# Antibody contacts on a bacterial cupin barrel protein

An asparagine, flanked by a phenylalanine and a leucine, sits amid the strands and glutamate-rich loops of this site. The target is a bacterial Cupin 2 conserved barrel domain-containing protein, and the binder is an antibody Fv. All structures and outcomes here are computed predictions, with no experimental check.

Target: MLETAFNLTQSEVKLVENVLNRDHIQINHMILNQGEALPEHYANSNVYMVVLKGNLNLTLEEETARDYTAGHLVEIPFNLKMNVRNISQPTLELMVIKAPHPDKYPGEQGKSV

Starting Fv: VH: EVQLQQSGAELVKPGASVKLSCTASGFPLTDLRIHWVKQRPEKGLEWIGRILARVDLTKYDPKFQDKATITADTSSNTAYLQLSSLTSEDTAVYYCAGRAPPESAYWGQGTTLTVSS VL: DIQMTQSPASLSASVGETVTITCRASGNVDKRVAWYQQKQGKSPQLLVYNGNNLADGVPSRFSGSGSGTQYSLKINSLQPEDFGSYYCQHSRSSRVTFGGGTKLEIK

Computed backbone of the complex, before any changes:
Amino acid sequence: MLETAFNLTQSEVKLVENVLNRDHIQINHMILNQGEALPEHYANSNVYMVVLKGNLNLTLEEETARDYTAGHLVEIPFNLKMNVRNISQPTLELMVIKAPHPDKYPGEQGKSV
Amino acid sequence: EVQLQQSGAELVKPGASVKLSCTASGFPLTDLRIHWVKQRPEKGLEWIGRILARVDLTKYDPKFQDKATITADTSSNTAYLQLSSLTSEDTAVYYCAGRAPPESAYWGQGTTLTVSS
Amino acid sequence: DIQMTQSPASLSASVGETVTITCRASGNVDKRVAWYQQKQGKSPQLLVYNGNNLADGVPSRFSGSGSGTQYSLKINSLQPEDFGSYYCQHSRSSRVTFGGGTKLEIK
């Protein structure tokens, strides 16, 4: 038991699953079918998106949307507003890494207990 | 606790410029989306613009595009609002507000600007 | 940009009454709506975010509701400390827009 292996769920429908959740890192796996998107939200940590399959359409703040294909790693700084969409391919599959864990940011730490 | 401390009241003449400050304590300025808001006595809140200091990205309401300049100095943990070509219409209280996930809002105490001959 | 039309502009009410303030957006803001309270001479304070989430420390007599273009703030059992001004705000676009405000006065 030196290593721990995690299986990624295979899905024909939209999927957002937490794969790994540790003190300093959170790793999610996401599947979006064509026309699907995540809700608009603010990055609650530094976010690293690895495109496993398909084409990531990404809009940050008021900037022009950009497309990233499989094999790209995209870094998104904390507190940026983002829109994540699959507009052009049957399937978009992402690994989404947050480091440090979102609970380590001051906004999370600054909440009353 | 996150706190935003704003600079003191200003009395300035028409045509001048002024630079108002907003210093964050408790957390780095780069952890906050810093917004500037204007409030005249008989008017409501007007959004001027905001800065994301981490990436030096600004956005303004078009009404203020030629009036206001928002900057940040991460080394002093301070955001600034500069107002140019001052007129009596610029007499107001100016607030800075910090935002961060999951939808926190921290407000400075406000700075009163009076533009008078 | 999306405009927020807030009503009423002023409201008189007695302690113990229930009041509702509304905001209409000129386009779908998808619950990206916040409500602020501002007491005389003080900075605004967040009451509600994302349409219906109560900010930390805000009494449960406050509630937000709405979707699409229509949003409301309800104050049950009005207390003396609730008098002041209230503003809605959207942040759906890259810009932020406040409603015109509602002054809530004691009758």

H: and L: mark the binder's heavy and light chains, and residues without a prefix belong to the target. Numbering is sequential along each chain and follows no antibody scheme. Each round makes one or more swaps in the template, the best design so far, and is compared with it.

## The heavy-chain loops around F78 and N79

Round 1 makes H:L32D in CDR-H1, and predicted binding is reduced. Leucine and aspartate alike only graze N79, but the pose shifts: H:R33 loses its packing on N79, H:R99 its backbone hydrogen bond to N79, and H:P101 its contact with N44. The leucine probably supports the loop in a way that a charged side chain cannot.

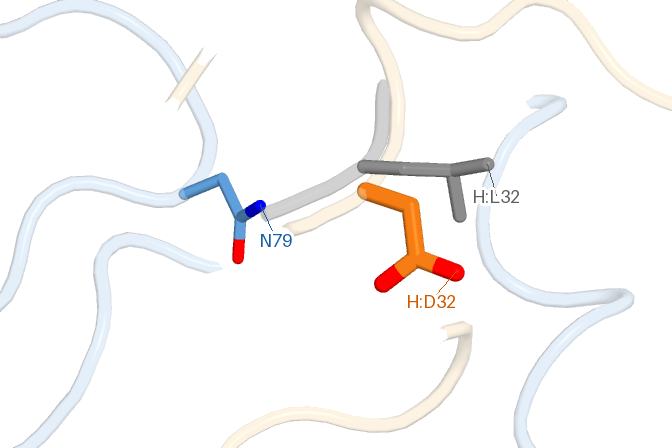
H:L32D beside N79, with the old side chain in gray, the new one in orange and target residues in blue. Only one of the repeated predictions is pictured each time, with dashes for its possible hydrogen bonds; the text follows the consensus of the predictions, so the two can differ.

Round 2 combines H:A100G/L:R32Y/L:S94T and gives a far poorer predicted binder. In the template, H:A100 brushes N79, L:R32 forms a salt bridge and a hydrogen bond with E40, and L:S94 rests on E62. The variant cannot be placed reliably on the target, so its contacts are unknown and no single swap can be blamed.

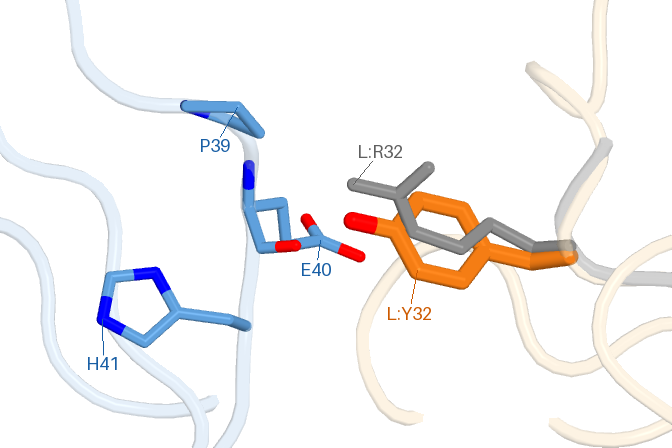
L:R32Y laid onto the earlier pose, near P39, E40 and H41.

With H:F27M/H:P102Y/H:Y106S in round 3, the modelled interaction gets weaker. H:M27 gives up the phenylalanine's contact with P106, H:Y102 lies against P106 and G107 where the proline met E108, and H:S106 loses a faint touch on G107. The pose shifts, gaining contacts with E108, K111 and V113 while shedding the same N79 and N44 contacts as in round 1. The gains toward the target's tail apparently do not cover the losses at the center.

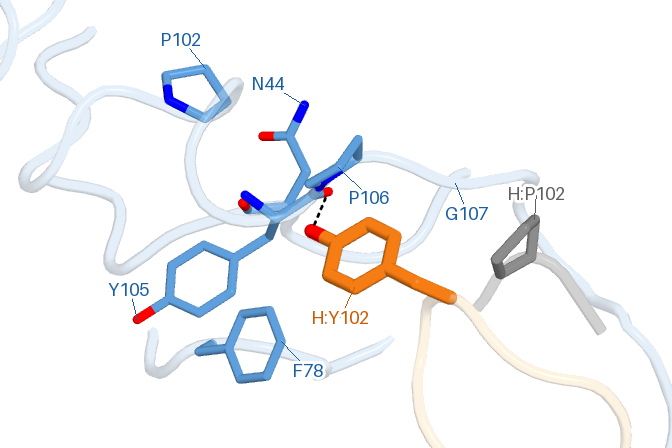
H:P102Y near N44, F78, Y105, P106 and G107, with the old binder laid onto the new pose.

Round 4 tries H:D31L, which is computed to be favorable and becomes the template. The aspartate lay against F78 and P106. Leucine keeps the F78 contact and the backbone hydrogen bond to N79, though not the contact with P106. Elsewhere, H:R54 gains a hydrogen bond to N46 and H:P102 leaves E108. The likely benefit is that a nonpolar side chain now meets the F78 ring, sparing the cost of stripping water from a carboxylate.

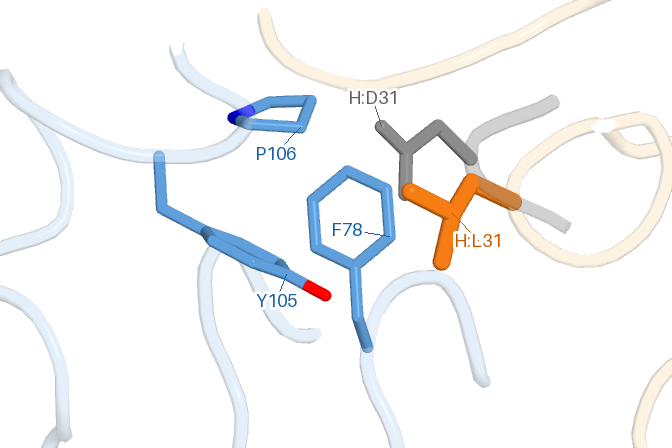
H:D31L next to F78, Y105 and P106.

Round 5 brings H:R54K/H:A100I/H:P101L. Predicted binding is improved, and all three swaps carry forward. H:K54 stays on P77 without the arginine's bond to N46. In CDR-H3, H:I100 covers P106 as well as F78, while H:L101 keeps the proline's contacts with N44, F78 and N79 and adds Y42. It also makes a backbone hydrogen bond to N79, plausibly using the amide hydrogen that proline lacks. The pose shifts, and H:P102 meets Y42. Fuller nonpolar packing may explain the gain, though no swap is isolated.

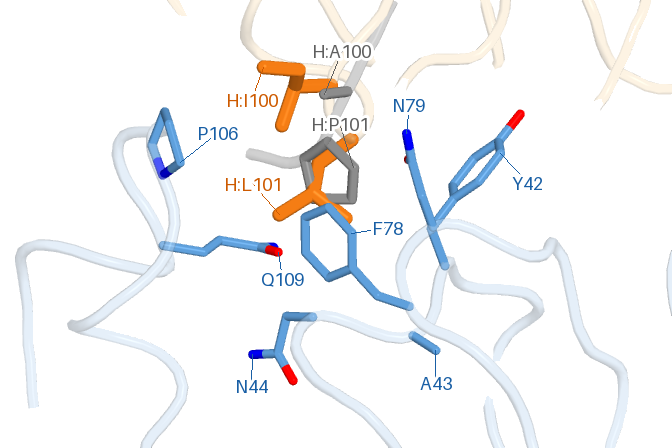
H:P101L and H:A100I among Y42, N44, F78, N79 and P106.

## The acidic pair E61 and E62 and its surroundings

In round 6, H:F27W/H:R50Y/L:Y49H makes the modelled interaction much weaker. Tryptophan still lies on P106, but H:Y50 offers one hydrogen bond to E61 where arginine formed salt bridges with both E61 and E62. The framework residue L:H49 loses the tyrosine's bond to E108. As the pose moves, H:R33 comes off Y42 and N79, and H:L57 off E62. Removing a positive charge from two neighboring acids is a plausible cause.

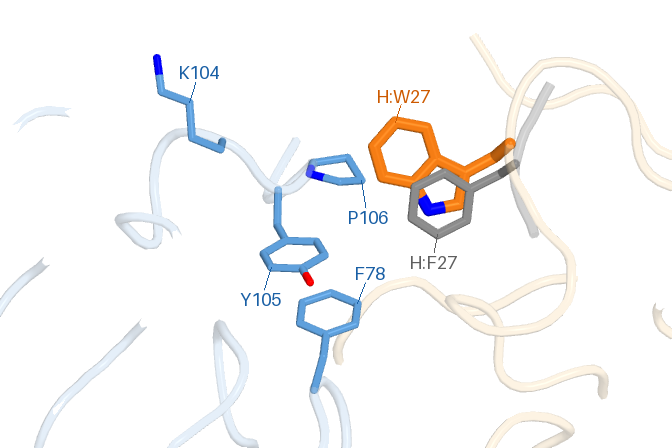
H:F27W near F78, K104, Y105 and P106.

The swaps of round 7, H:L57A/H:I100T/L:L54S, are computed to be strongly unfavorable. Alanine no longer reaches E61 and E62, and threonine only skims F78, N79 and G107 where isoleucine covered F78 and P106. L:L54 has no lasting target contact before or after its swap. H:L101 also loses F78 and its backbone bond to N79, and H:L52 leaves L80. The smaller side chains seem to loosen two patches at once.

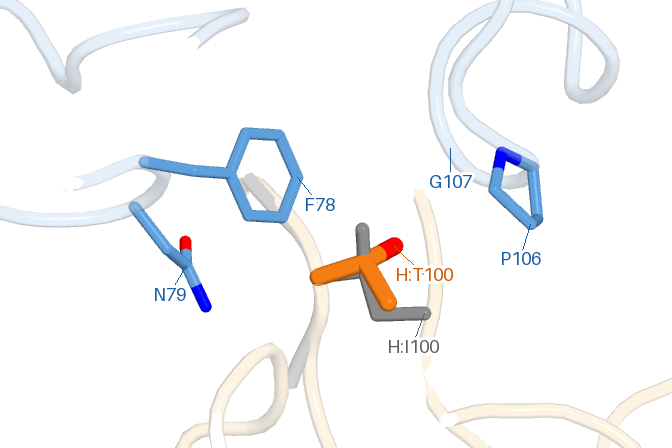
H:I100T beside F78, N79, P106 and G107.

Round 8 tests H:R33Q alone, and predicted binding is sharply reduced. The arginine lies along Y42 and N79, hydrogen-bonds to the N79 backbone and forms a salt bridge with E61. With glutamine, which is shorter and neutral, no dependable pose emerges. This suggests that the arginine anchors the binder by tying the strands to the acidic loop.

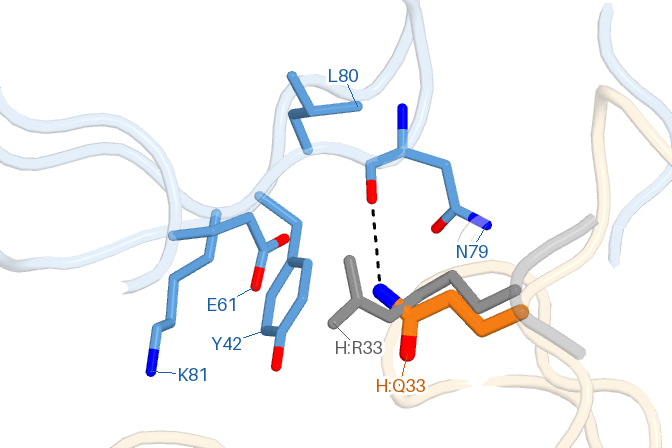
H:R33Q with Y42, E61, N79, L80 and K81.

## The rims near P106 and E40

After H:F27Q/H:L31F/L:D56G in round 9, predicted binding is essentially unchanged, and the template stays. H:Q27 still meets P106. H:F31 keeps the leucine's contacts in this template, F78, Y105 and the backbone bond to N79, and adds P106. Neither aspartate nor glycine at L:56 engages the target. This rim appears to have room for an aromatic ring, unless opposing effects are cancelling.

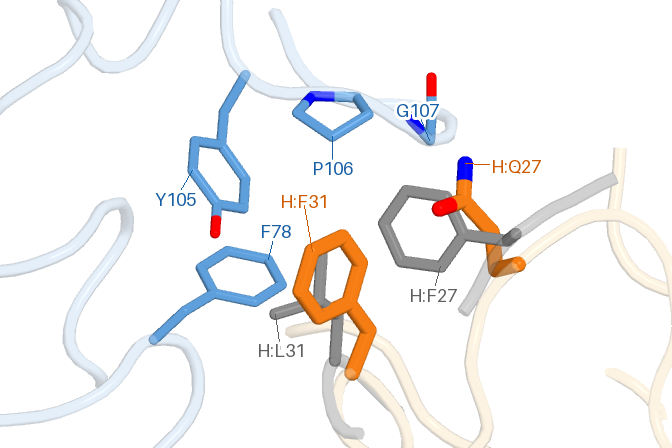
H:L31F and H:F27Q near F78, Y105, P106 and G107.

Round 10 introduces H:E103K/L:R32E/L:S94T, giving a better predicted binder that takes over as the template. H:K103 keeps G107 but drops the glutamate's contacts with E108, which may relieve repulsion between two acids. In CDR-L1, L:E32 trades the arginine's salt bridge with E40 for one with K81, although its own negative charge now sits close to E40. In CDR-L3, L:R92 takes up a salt bridge with E40, L:S93 gains a backbone hydrogen bond to it, and L:T94 touches E61 as well as E62.

The charges seem better paired overall, but the credit cannot be divided. L:S94T also appears in round 2, so its effect alone is unknown.

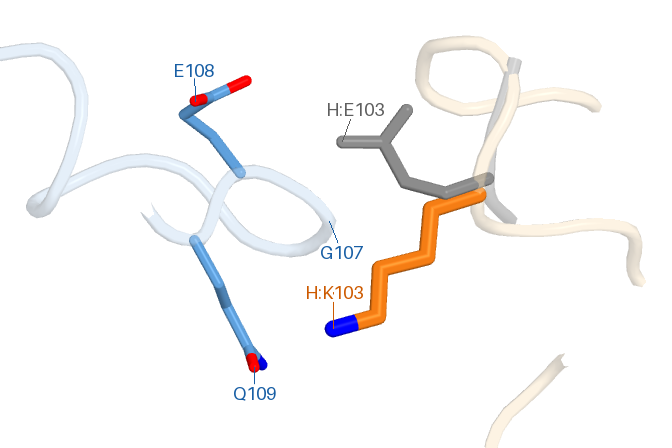
H:E103K next to G107, E108 and Q109.

## CDR-L3 and the arginines facing E61

Round 11 makes L:S93K, and the modelled interaction weakens greatly. The serine's backbone hydrogen-bonds to E40 and K81, whereas the lysine makes only glancing contact with E62 and K81. H:R50, H:L57 and H:K59 all lose hold of E62. A positive charge might seem suited to this acidic surface, but the long side chain probably disturbs both its own loop and the heavy-chain residues already gathered on E62.

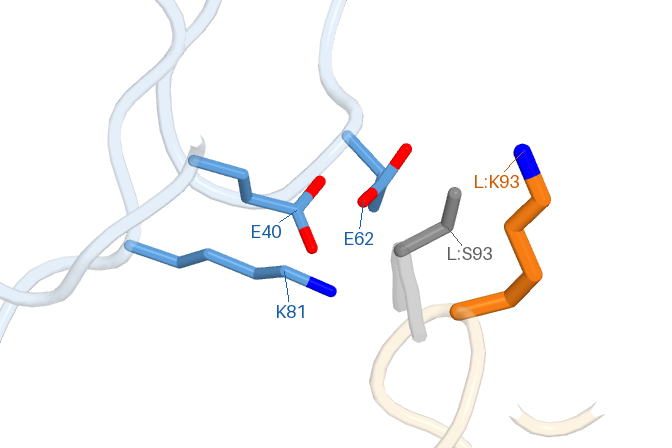
L:S93K among E40, E62 and K81.

For round 12, H:R33Q/H:L52I/H:R99I is computed to be unfavorable. H:Q33 hydrogen-bonds to E61 and the N79 backbone, but lacks the arginine's salt bridge and its packing on Y42 and N79. H:I52 preserves the contacts with E61 and L80, and H:I99 the backbone bond to N79. The pose shifts, with H:R50 and H:L57 leaving E62 and H:L101 leaving N44. Given round 8, H:R33Q is the likeliest cause.

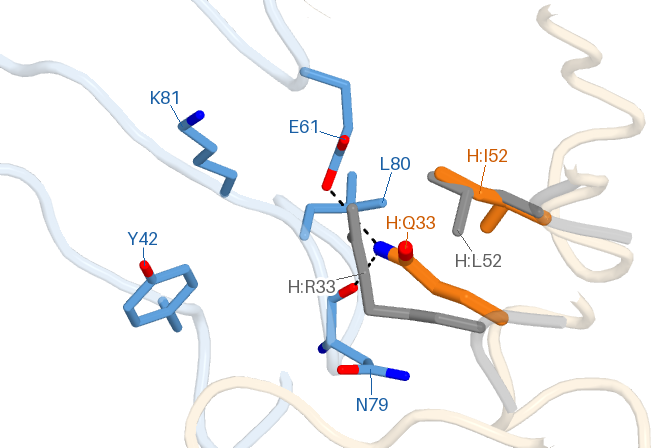
H:R33Q and H:L52I near Y42, E61, N79, L80 and K81.

Round 13 joins H:R33Q/H:P102G/L:S93K and yields a poorer predicted binder. Glutamine again keeps only hydrogen bonds, and glycine all but loses the proline's contact with Y42. L:K93 rests on E62 without the serine's backbone bonds, while H:R50, H:L57 and H:K59 let go of E62. L:R92 also comes close to the like-charged K81. The contacts do not explain why the drop is milder than with L:S93K alone.

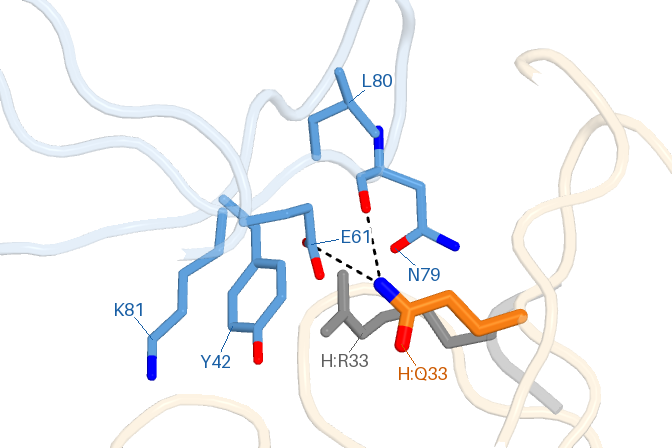
H:R33Q alongside Y42, E61, N79, L80 and K81.

Round 14 applies H:R33Q by itself to the current template, and predicted binding is greatly reduced. Unlike in round 8, there is a pose to read. The hydrogen bonds to E61 and N79 do not make up for the arginine's charge and packing, and the three CDR-H2 contacts with E62 disappear. The arginine thus seems to position its neighbors too. Why the combinations in rounds 12 and 13 suffer less is unclear.

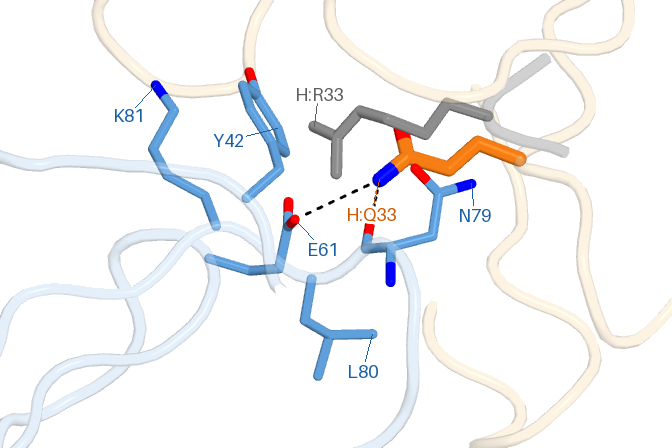
H:R33Q between Y42, E61, N79, L80 and K81.

With H:F27S/H:R50G/L:R92K, round 15 gives a much poorer predicted binder. Serine loses P106, and glycine removes the salt bridges to E61 and E62. L:K92 retains the salt bridge to E40, with less packing, and adds a backbone bond to K81. H:K59 picks up E61 and E63, but H:R33 and H:L57 lose the same contacts as in round 6. Both rounds replace H:R50, which points to that arginine, although both also change H:F27.

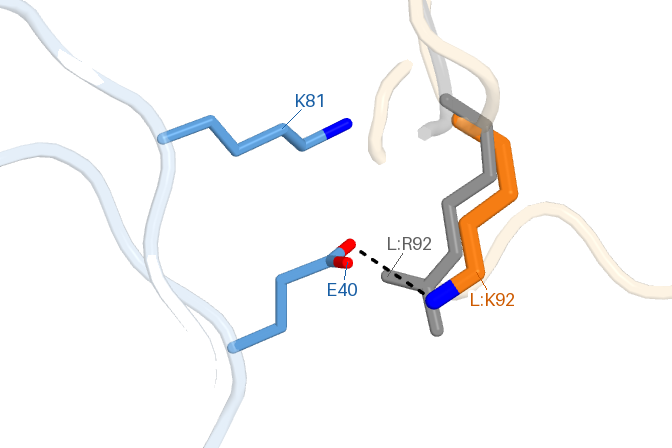
L:R92K beside E40 and K81.

## The surface around F78, L80 and K81

Round 16 makes H:L52R/L:Y49E/L:S91W, and the modelled interaction gets far weaker. H:R52 stays on L80 but leaves E61, bonding to the F78 backbone instead. L:W91 replaces the serine's backbone bond to K81 with a hydrogen bond to Y42, and position L:49 is out of steady contact either way. Despite new packing by H:F27 and H:V55, H:R50 loses E61, H:R33 loses Y42 and H:L57 loses E62. The two larger side chains may crowd this network.

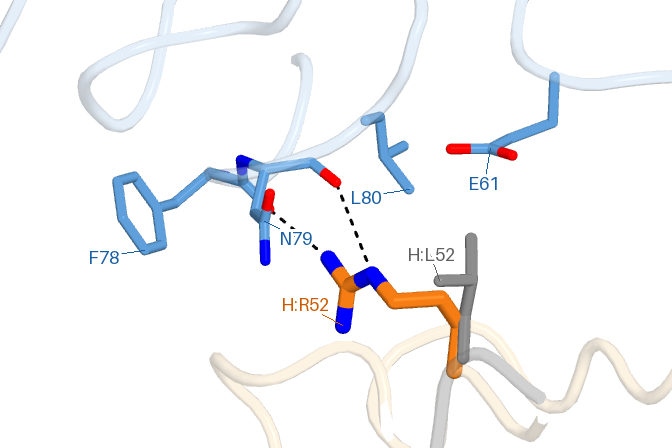
H:L52R near E61, F78, N79 and L80.

In round 17, H:I100M reduces predicted binding. Methionine lies on F78 and P106 just as isoleucine does, so the contacts give no reason. Possibly the stiffer, branched isoleucine fits better or steadies CDR-H3.

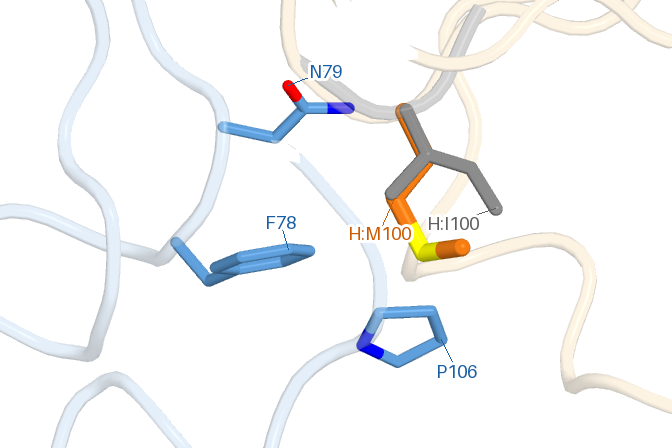
H:I100M against F78, N79 and P106.

L:S91Q, in round 18, is computed to be highly unfavorable. The serine's backbone bond to K81 goes, and glutamine makes only marginal contact with Y42 and K81. H:L31 gains Y105, but H:R33 loses Y42, H:K59 loses E62 and H:L101 loses N44. Together with the tryptophan of round 16, this suggests there is room only for a small side chain.

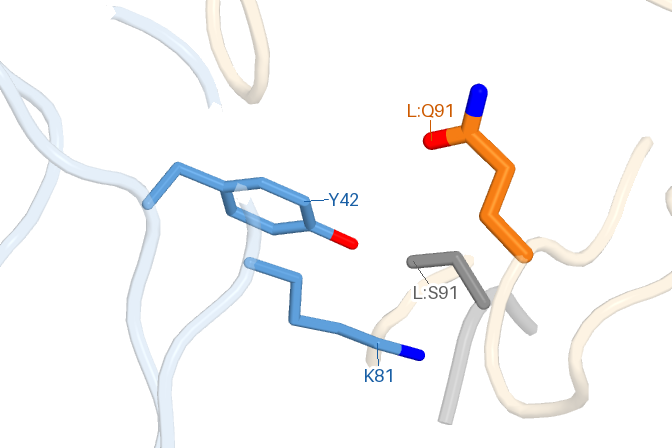
L:S91Q next to Y42 and K81.

## What the target wants from a binder

The best design is the template from round 10, carrying H:D31L/H:R54K/H:A100I/H:P101L/H:E103K/L:R32E/L:S94T. It is a far better predicted binder than the starting Fv, and its interface is modelled with confidence.

Final Fv: VH: EVQLQQSGAELVKPGASVKLSCTASGFPLTLLRIHWVKQRPEKGLEWIGRILAKVDLTKYDPKFQDKATITADTSSNTAYLQLSSLTSEDTAVYYCAGRILPKSAYWGQGTTLTVSS VL: DIQMTQSPASLSASVGETVTITCRASGNVDKEVAWYQQKQGKSPQLLVYNGNNLADGVPSRFSGSGSGTQYSLKINSLQPEDFGSYYCQHSRSTRVTFGGGTKLEIK

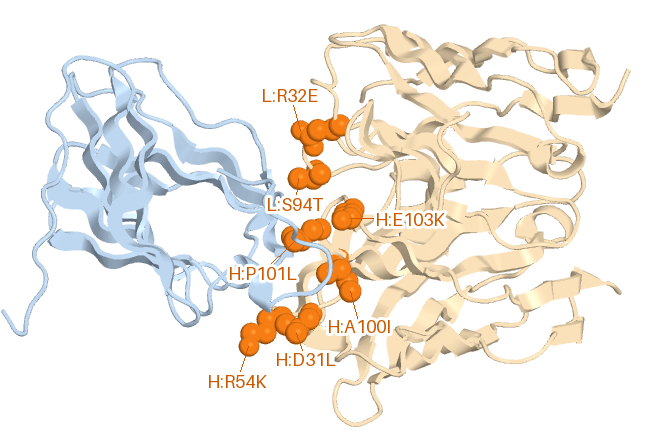
The whole final complex, with the target in pale blue, the binder in pale orange and side chains that differ from the start as orange spheres.

The predictions favor arginine at H:33, spanning Y42, N79 and E61. They also favor arginine at H:50 for E61 and E62, with leucines at H:52 and H:57 packed alongside, though these three are changed only in combinations.

Around F78 and P106, the models prefer nonpolar side chains: leucine at H:31, isoleucine rather than methionine at H:100 and, as part of a group of swaps, leucine at H:101. Backbone hydrogen bonds from H:31, H:99 and H:101 hold N79.

On the light chain, serines at L:91 and L:93 are favored, their backbones bonding to K81. The best design also pairs L:E32 with K81 and L:R92 with E40, and has no acid at H:103 near E108.

The predictions argue against neutralizing the two heavy-chain arginines, putting aspartate at H:32, or enlarging L:91 or L:93. New contacts at the rim do not compensate, in these models, for a looser hold on Y42, N79, E61 and E62.